# Side-chain replacements in a minibinder against FliT

The target is the flagellar protein FliT from Gammaproteobacteria.

Target sequence: MSVGVWKPGGDAESRVVSPVLLDRFRQLANELSGAVDAGMLDAAELANENWVMTAGPTAWEAARALDSDTAISLVRLFTLLEEQVSGWEAGNKSPVISLVKILKERGDLEADLRKWIKSNTKNRYLPNGSAL

Starting binder sequence: PPLLTDEEFDEIADVIDRSDKEMQRRLWAIKDSVPYEEINDRTADEVNKRVIEEYKANGAEGSSEEDRETMERLWEKVQ

This is the structural model for those sequences.
Amino acid sequence: MSVGVWKPGGDAESRVVSPVLLDRFRQLANELSGAVDAGMLDAAELANENWVMTAGPTAWEAARALDSDTAISLVRLFTLLEEQVSGWEAGNKSPVISLVKILKERGDLEADLRKWIKSNTKNRYLPNGSAL
Amino acid sequence: PPLLTDEEFDEIADVIDRSDKEMQRRLWAIKDSVPYEEINDRTADEVNKRVIEEYKANGAEGSSEEDRETMERLWEKVQ
């Protein structure tokens, strides 16, 4: 409709996760690197970006450009952030749901990752977006 | 509430994981066919019923007896 007013990543009313923000989260996920304790991460730098946890699937279209290994590391990051870091609660709009959908479409969702997610979350919507 | 429990949804997902890649993609596509905004207790039951139907029609061959028994039990429960 109003094509001339579209601004990715800058509109608070229709916030999207920009490639720049994805890269910042990728760097944070690299700090996690195999850990299961997100409390050791320096998430304070990104504390103002916790809105991504409730933005929903349309905000995550830029993630389709990520390679699967990066998407997997972001899945691990956001799973642990929700469970372990106050202020990063997600529910049914978790980024994990969007990233897992991308992995499923590629045939890159391995059973080990799905089981890891379920072992590391109390969020009943993970990883599929269906509590059901 | 849905007819199937969270644990039973996980049992379905486990059967999908043990299927070959082609069947995995088919069953996940059915499970993901309901738009995120439309997922509720009723649509989740309907989707999982469709997953079980597809499994029974095309995926049971080559499955373990345990997986077939699981899907049959869940089929009866979701009716």

All structures and outcomes here are computed predictions, and binding has not been measured.

## A13E and D17L

Together, A13E and D17L in the binder's first helix are predicted to be beneficial. Ala13 only rests against FliT Arg114, whereas Glu13 adds a salt bridge to it and a hydrogen bond to FliT Asn128. Leu17 gives up the aspartate's bridge to Arg114 but extends its packing from target Ala111 and Arg114 to Leu109. Binder Trp28 also shifts from Arg114 to Leu109. The pair plausibly preserves charge pairing while improving nonpolar contact, and this design becomes the incumbent.

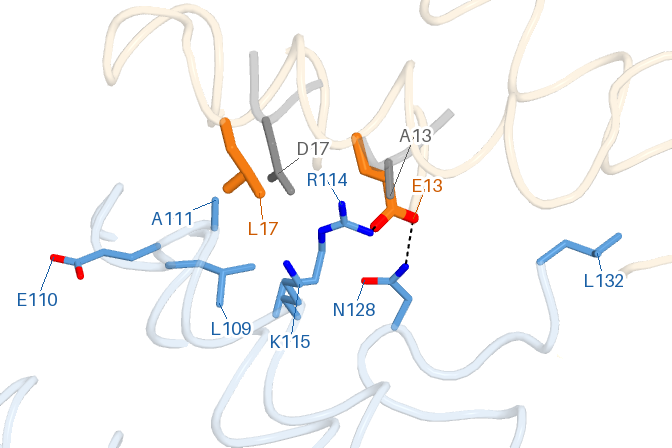
D17L and A13E near target Leu109, Ala111, Arg114 and Asn128, with old side chains gray, new ones orange and target residues blue. The close-ups each come from a single predicted structure, whose polar contacts are dashed; the discussion ignores those that don't recur across predictions.

## F9V, K21V and W28Y

The combination of F9V, K21V and W28Y is predicted to be severely damaging. In the incumbent, Phe9 packs against FliT Leu132, while in the second helix Lys21 pairs with FliT Asp108 and Trp28 lies against FliT Lys104 and Leu109. The replacements shrink two aromatic side chains and remove a charge. No reliable complex emerges, so their separate effects are unknown.

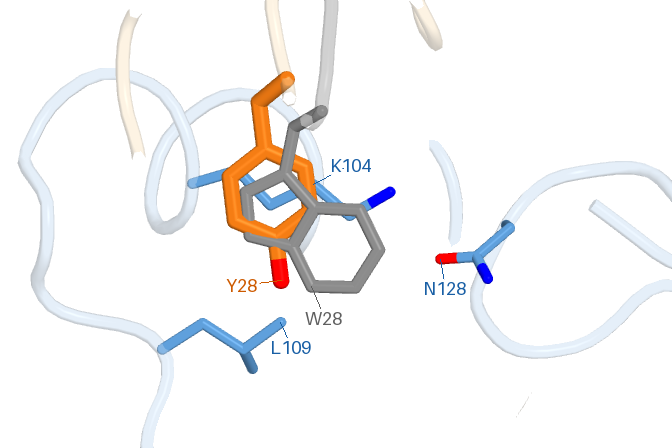
W28Y beside target Lys104, Leu109 and Asn128.

## L17D and K21E

With L17D and K21E, predicted affinity is much lower, and the binder's placement becomes uncertain. Asp17 removes the leucine's nonpolar surface, and Glu21 puts a negative charge where lysine paired with FliT Asp108. Since the starting design forms an interface with Asp17, repulsion at position 21 is the likelier cause.

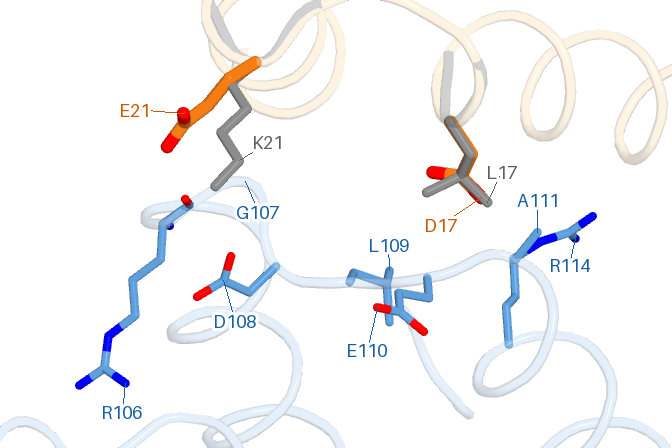
L17D and K21E laid onto the earlier design's pose, near target Asp108, Leu109, Ala111 and Arg114.

## R25K and Y36F

The design carrying R25K and Y36F comes out ahead in the prediction. In the second helix, Arg25 packs against FliT Glu105, while Lys25 lies against FliT Arg106 and Gly107. In the binder's loop, Phe36 keeps the tyrosine's contact with target Asn92 and adds Gly129. Losing the hydroxyl may let the ring settle closer, although neither replacement is isolated. Both are carried forward.

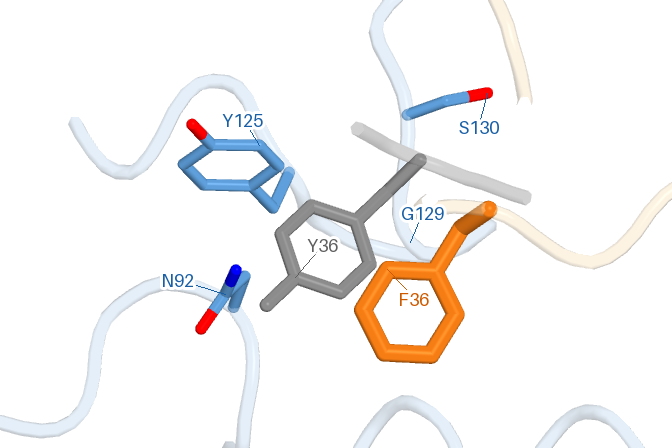
Y36F near target Asn92, Tyr125, Gly129 and Ser130.

## E13M and K25R

E13M with K25R is predicted to diminish binding sharply. Met13 still touches FliT Arg114 but cannot reproduce the glutamate's salt bridge or its hydrogen bond to FliT Asn128. Binder Asp10 also loses its bridge to target Lys118. Arg25 trades packing against target Arg106 and Gly107 for a hydrogen bond to the Glu105 backbone. The lost charge pairs offer the simplest explanation.

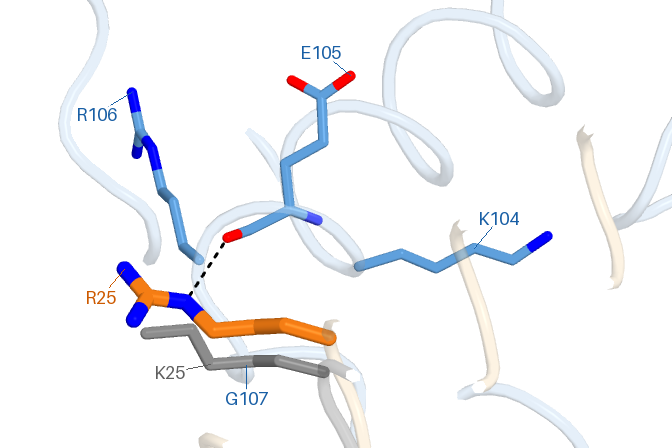
K25R beside target Lys104, Glu105, Arg106 and Gly107.

## D6E, D10S and L17R

Three first-helix replacements, D6E, D10S and L17R, are together predicted to be strongly deleterious. The incumbent's Asp6 only grazes FliT Arg124, but its Asp10 bridges FliT Arg114 and Lys118. Serine removes that charge, and Arg17 brings a positive one close to Arg114. Both probably suit this basic surface poorly, though the model yields no dependable arrangement to inspect.

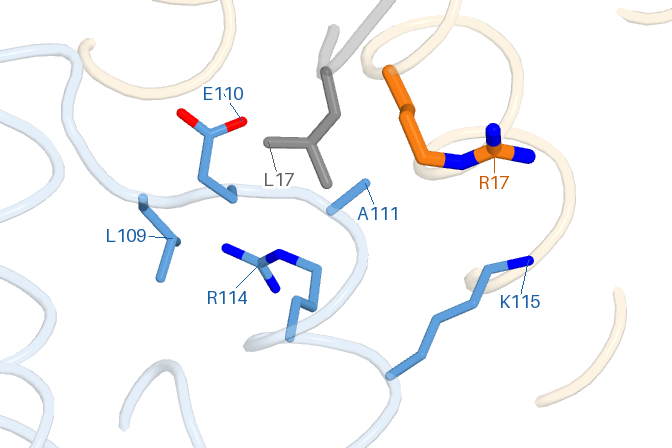
L17R near target Leu109, Ala111, Arg114 and Lys115.

## E13Q, D32S and A44R

Predicted affinity is far lower with E13Q, D32S and A44R. Gln13 retains packing against FliT Arg114 but loses the salt bridge and the hydrogen bond to FliT Asn128. In the second helix, Ser32 abandons the aspartate's bridge to target Lys104 and only brushes Lys101. Binder Trp28 also loses target Leu109. Arg44, in the third helix, gains packing against FliT Ala131 and Leu132, which apparently cannot offset these losses.

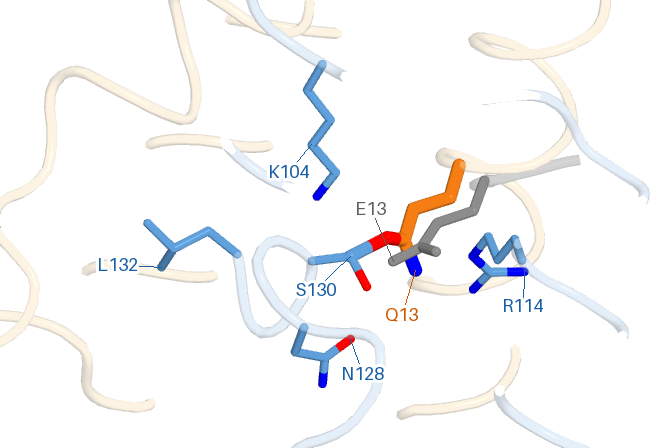
E13Q near target Arg114 and Asn128.

## D10A and K21E

D10A and K21E leave the design far behind in the prediction, without a credible binding mode. Alanine cannot maintain the bridges from Asp10 to FliT Arg114 and Lys118, and Glu21 again reverses the charge facing FliT Asp108. Either loss of complementarity could be responsible.

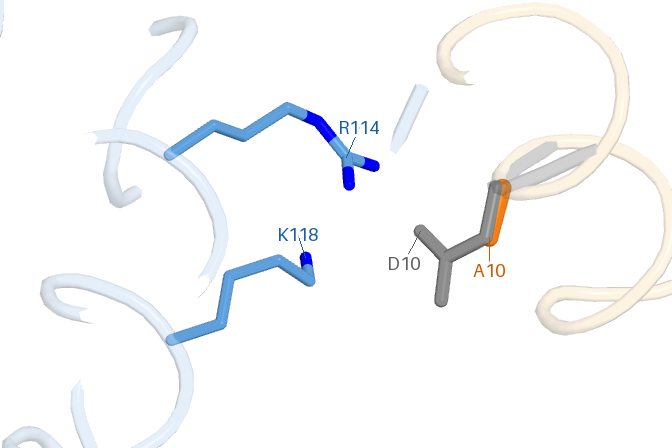
D10A laid onto the earlier design's pose, beside target Arg114 and Lys118.

## F9S and L17H

The pairing of F9S and L17H is predicted to be deleterious. Ser9 stays against FliT Leu132 and hydrogen-bonds to its backbone, but loses the phenylalanine's contact with FliT Ala131. His17 keeps the leucine's partners and adds a hydrogen bond to target Arg114. New salt bridges also join binder Glu13 and Asp14 to target Lys118 and Lys115, respectively. The result suggests that these polar gains are worth less than the nonpolar surface removed.

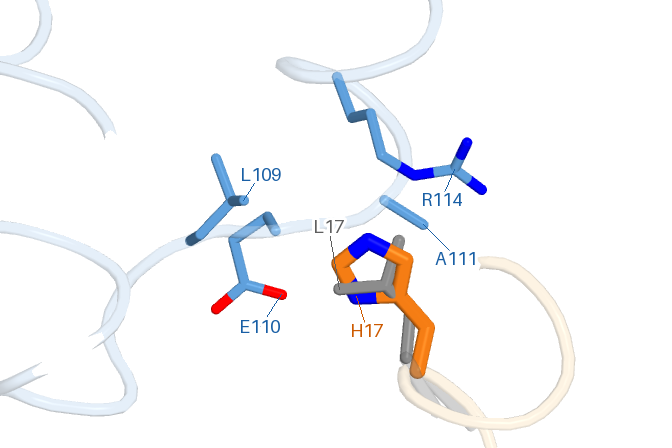
L17H against target Leu109, Ala111 and Arg114.

## F9L and I39F

F9L with I39F is predicted to be neutral, and the incumbent stays. Leu9 keeps FliT Leu132 but loses Ala131, while Phe39 in the binder's loop adds FliT Ser130 to the isoleucine's contact with Leu132. This patch may accept various hydrophobic shapes, or the two effects may cancel.

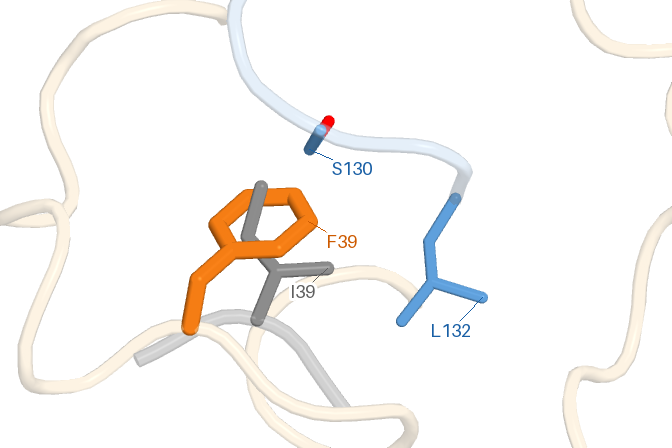
I39F beside target Ser130 and Leu132.

## L17Y and W28Y

Introducing L17Y and W28Y is predicted to be highly damaging, and the complex is no longer modelled with confidence. The incumbent's Leu17 and Trp28 both pack against FliT Leu109. Tyrosine may be too bulky at the first position and cover too little at the second, while adding a hydroxyl at each.

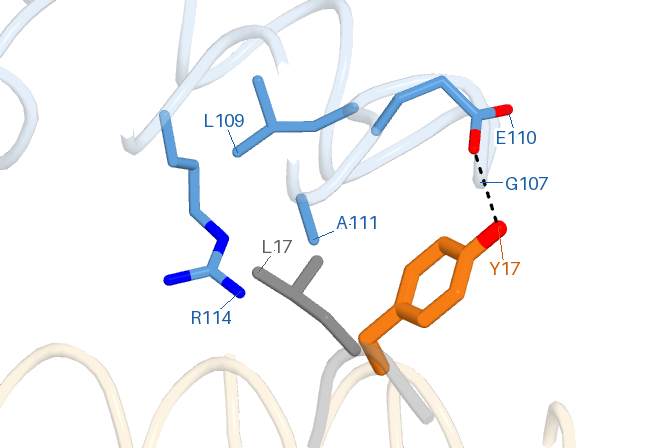
L17Y near target Leu109, Ala111 and Arg114.

## D32S, A44G and N48E

The design with D32S, A44G and N48E has much lower predicted affinity. Ser32 again exchanges the bridge to FliT Lys104 for a marginal contact with Lys101. Gly44 loses the alanine's faint contact with target Leu132, and binder position 48 has no persistent partner before or after. The missing bridge is the clearest interface change, but glycine may also destabilize the third helix.

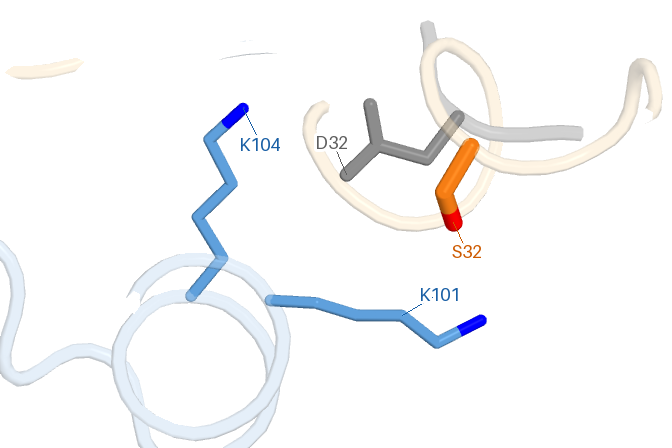
D32S beside target Lys101 and Lys104.

## K25L and W28D

K25L and W28D are predicted to diminish binding greatly, leaving the binder without a well-defined position. Leu25 removes the charge from a side chain lying along FliT Arg106 and Gly107. Asp28 substitutes a small carboxylate for the indole covering FliT Lys104 and Leu109, probably the greater disruption.

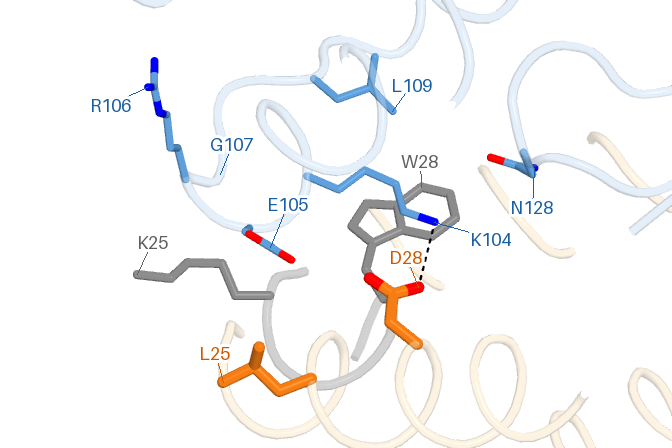
W28D and K25L near target Lys104, Arg106, Gly107 and Leu109.

## L17I, K25R and I39V

This design, combining L17I, K25R and I39V, comes out behind in the prediction. Ile17 touches FliT Glu110 and Ala111 but loses Leu109 and Arg114. Arg25 shifts from target Gly107 toward Glu105, and Val39 adds target Ser130 while keeping Leu132. Elsewhere, binder Gln24 replaces Lys21 against Gly107, and binder Asp14 bridges target Lys115. Isoleucine's branching near the backbone may fit less well than leucine's shape.

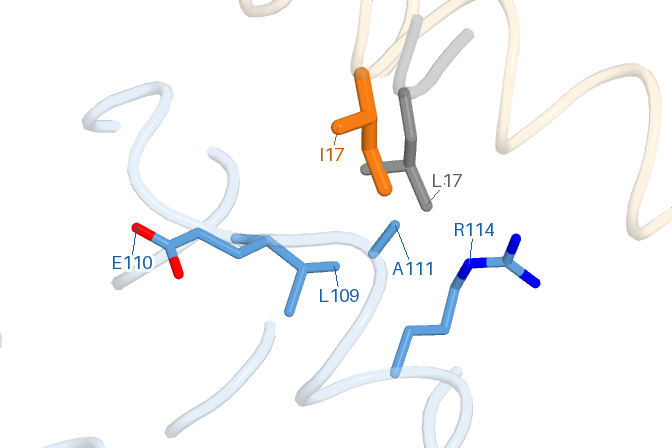
L17I near target Leu109, Glu110, Ala111 and Arg114.

## D10E and K21Q

Predicted affinity is lower for D10E with K21Q. The longer Glu10 keeps the bridge to FliT Lys118 but loses that to Arg114. Gln21 still packs against target Gly107 and forms hydrogen bonds to Asp108 and the Arg106 backbone, in place of the lysine's salt bridge. Exact reach and charge both seem to matter, though their contributions cannot be separated.

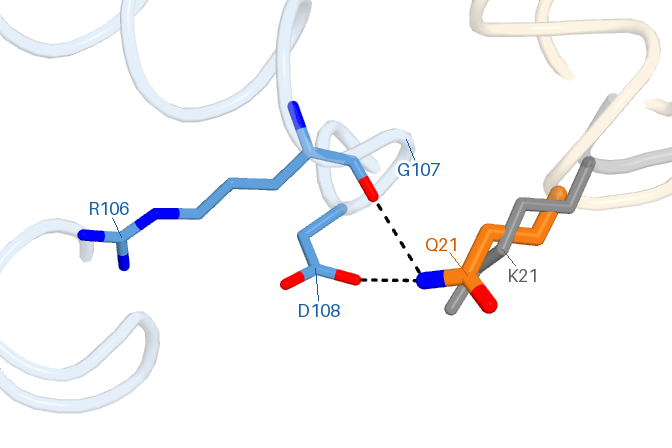
K21Q beside target Arg106, Gly107 and Asp108.

## L17I and I39H

L17I together with I39H is predicted to be deleterious. Here Ile17 retains all the leucine's partners and adds FliT Glu110. His39 keeps target Leu132 and gains packing and a hydrogen bond with Ser130, while binder Asp14 bridges target Lys115. These contacts do not explain the decline.

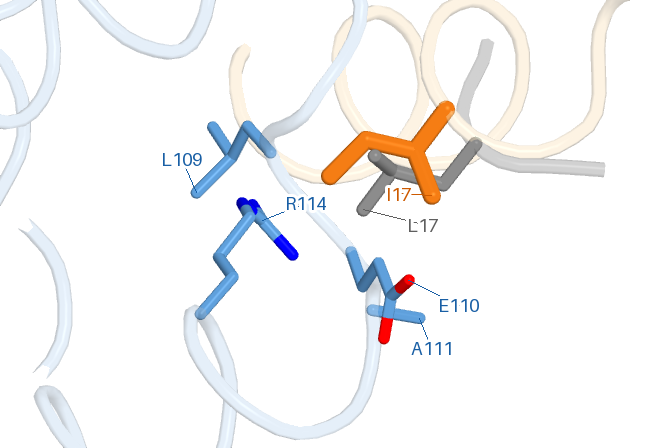
L17I against target Leu109, Glu110, Ala111 and Arg114.

## K25R, D32M and K49R

Jointly, K25R, D32M and K49R are predicted to boost binding, and all three are retained. Arg25 keeps the lysine's packing against FliT Arg106 and Gly107 and adds a hydrogen bond to the Glu105 backbone. Met32 gives up the bridge to target Lys104 but packs against both Lys101 and Lys104, plausibly along their hydrocarbon stems, which serine is too short to cover. Binder position 49 makes no lasting target contact with either side chain. No single replacement can be credited.

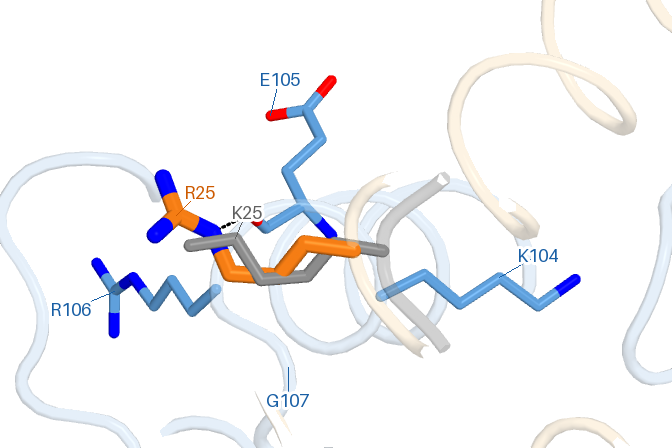
K25R beside target Glu105, Arg106 and Gly107.

## The resulting design

The best design overall carries A13E, D17L, D32M, Y36F and K49R, with position 25 restored to arginine. It comes out far ahead of the starting design in the prediction, and its interface is modelled with confidence.

Final binder sequence: PPLLTDEEFDEIEDVILRSDKEMQRRLWAIKMSVPFEEINDRTADEVNRRVIEEYKANGAEGSSEEDRETMERLWEKVQ

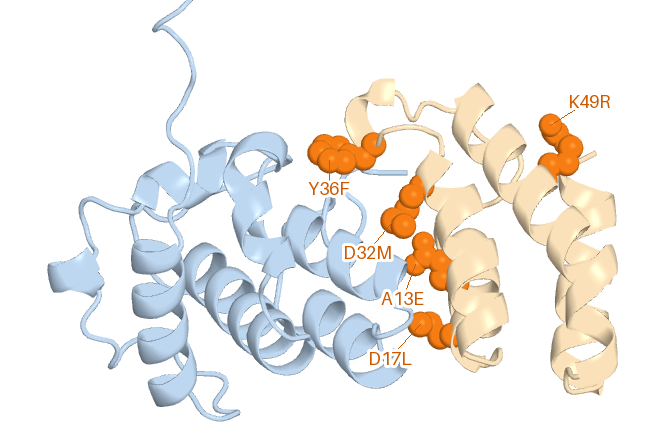
The final complex, with the target pale blue, the binder pale orange and side chains that differ from the start as orange spheres.

## What the predictions favor

Against FliT, the predictions favor an acidic first helix, with binder Asp10, Glu13 and Asp14 pairing with target Arg114, and Asp10 also reaching Lys118. They favor binder Leu17 and Trp28 around target Leu109, and a positive Lys21 opposite target Asp108. Position 25 accepts lysine or arginine along the target's Glu105 to Gly107 segment. Position 32 appears to need either an acid that pairs with target Lys104 or a long nonpolar chain that lies against it. Hydrophobic residues at binder positions 9 and 39 cover target Leu132, while Phe36 packs against target Ile97 and Gly129.

Because replacements are always combined, the cautions are inferences. They are to avoid neutralizing positions 10 and 13, making 21 acidic, exchanging Leu17 or Trp28, and placing serine at 9 or 32. Extra hydrogen bonds alone do not ensure higher predicted affinity.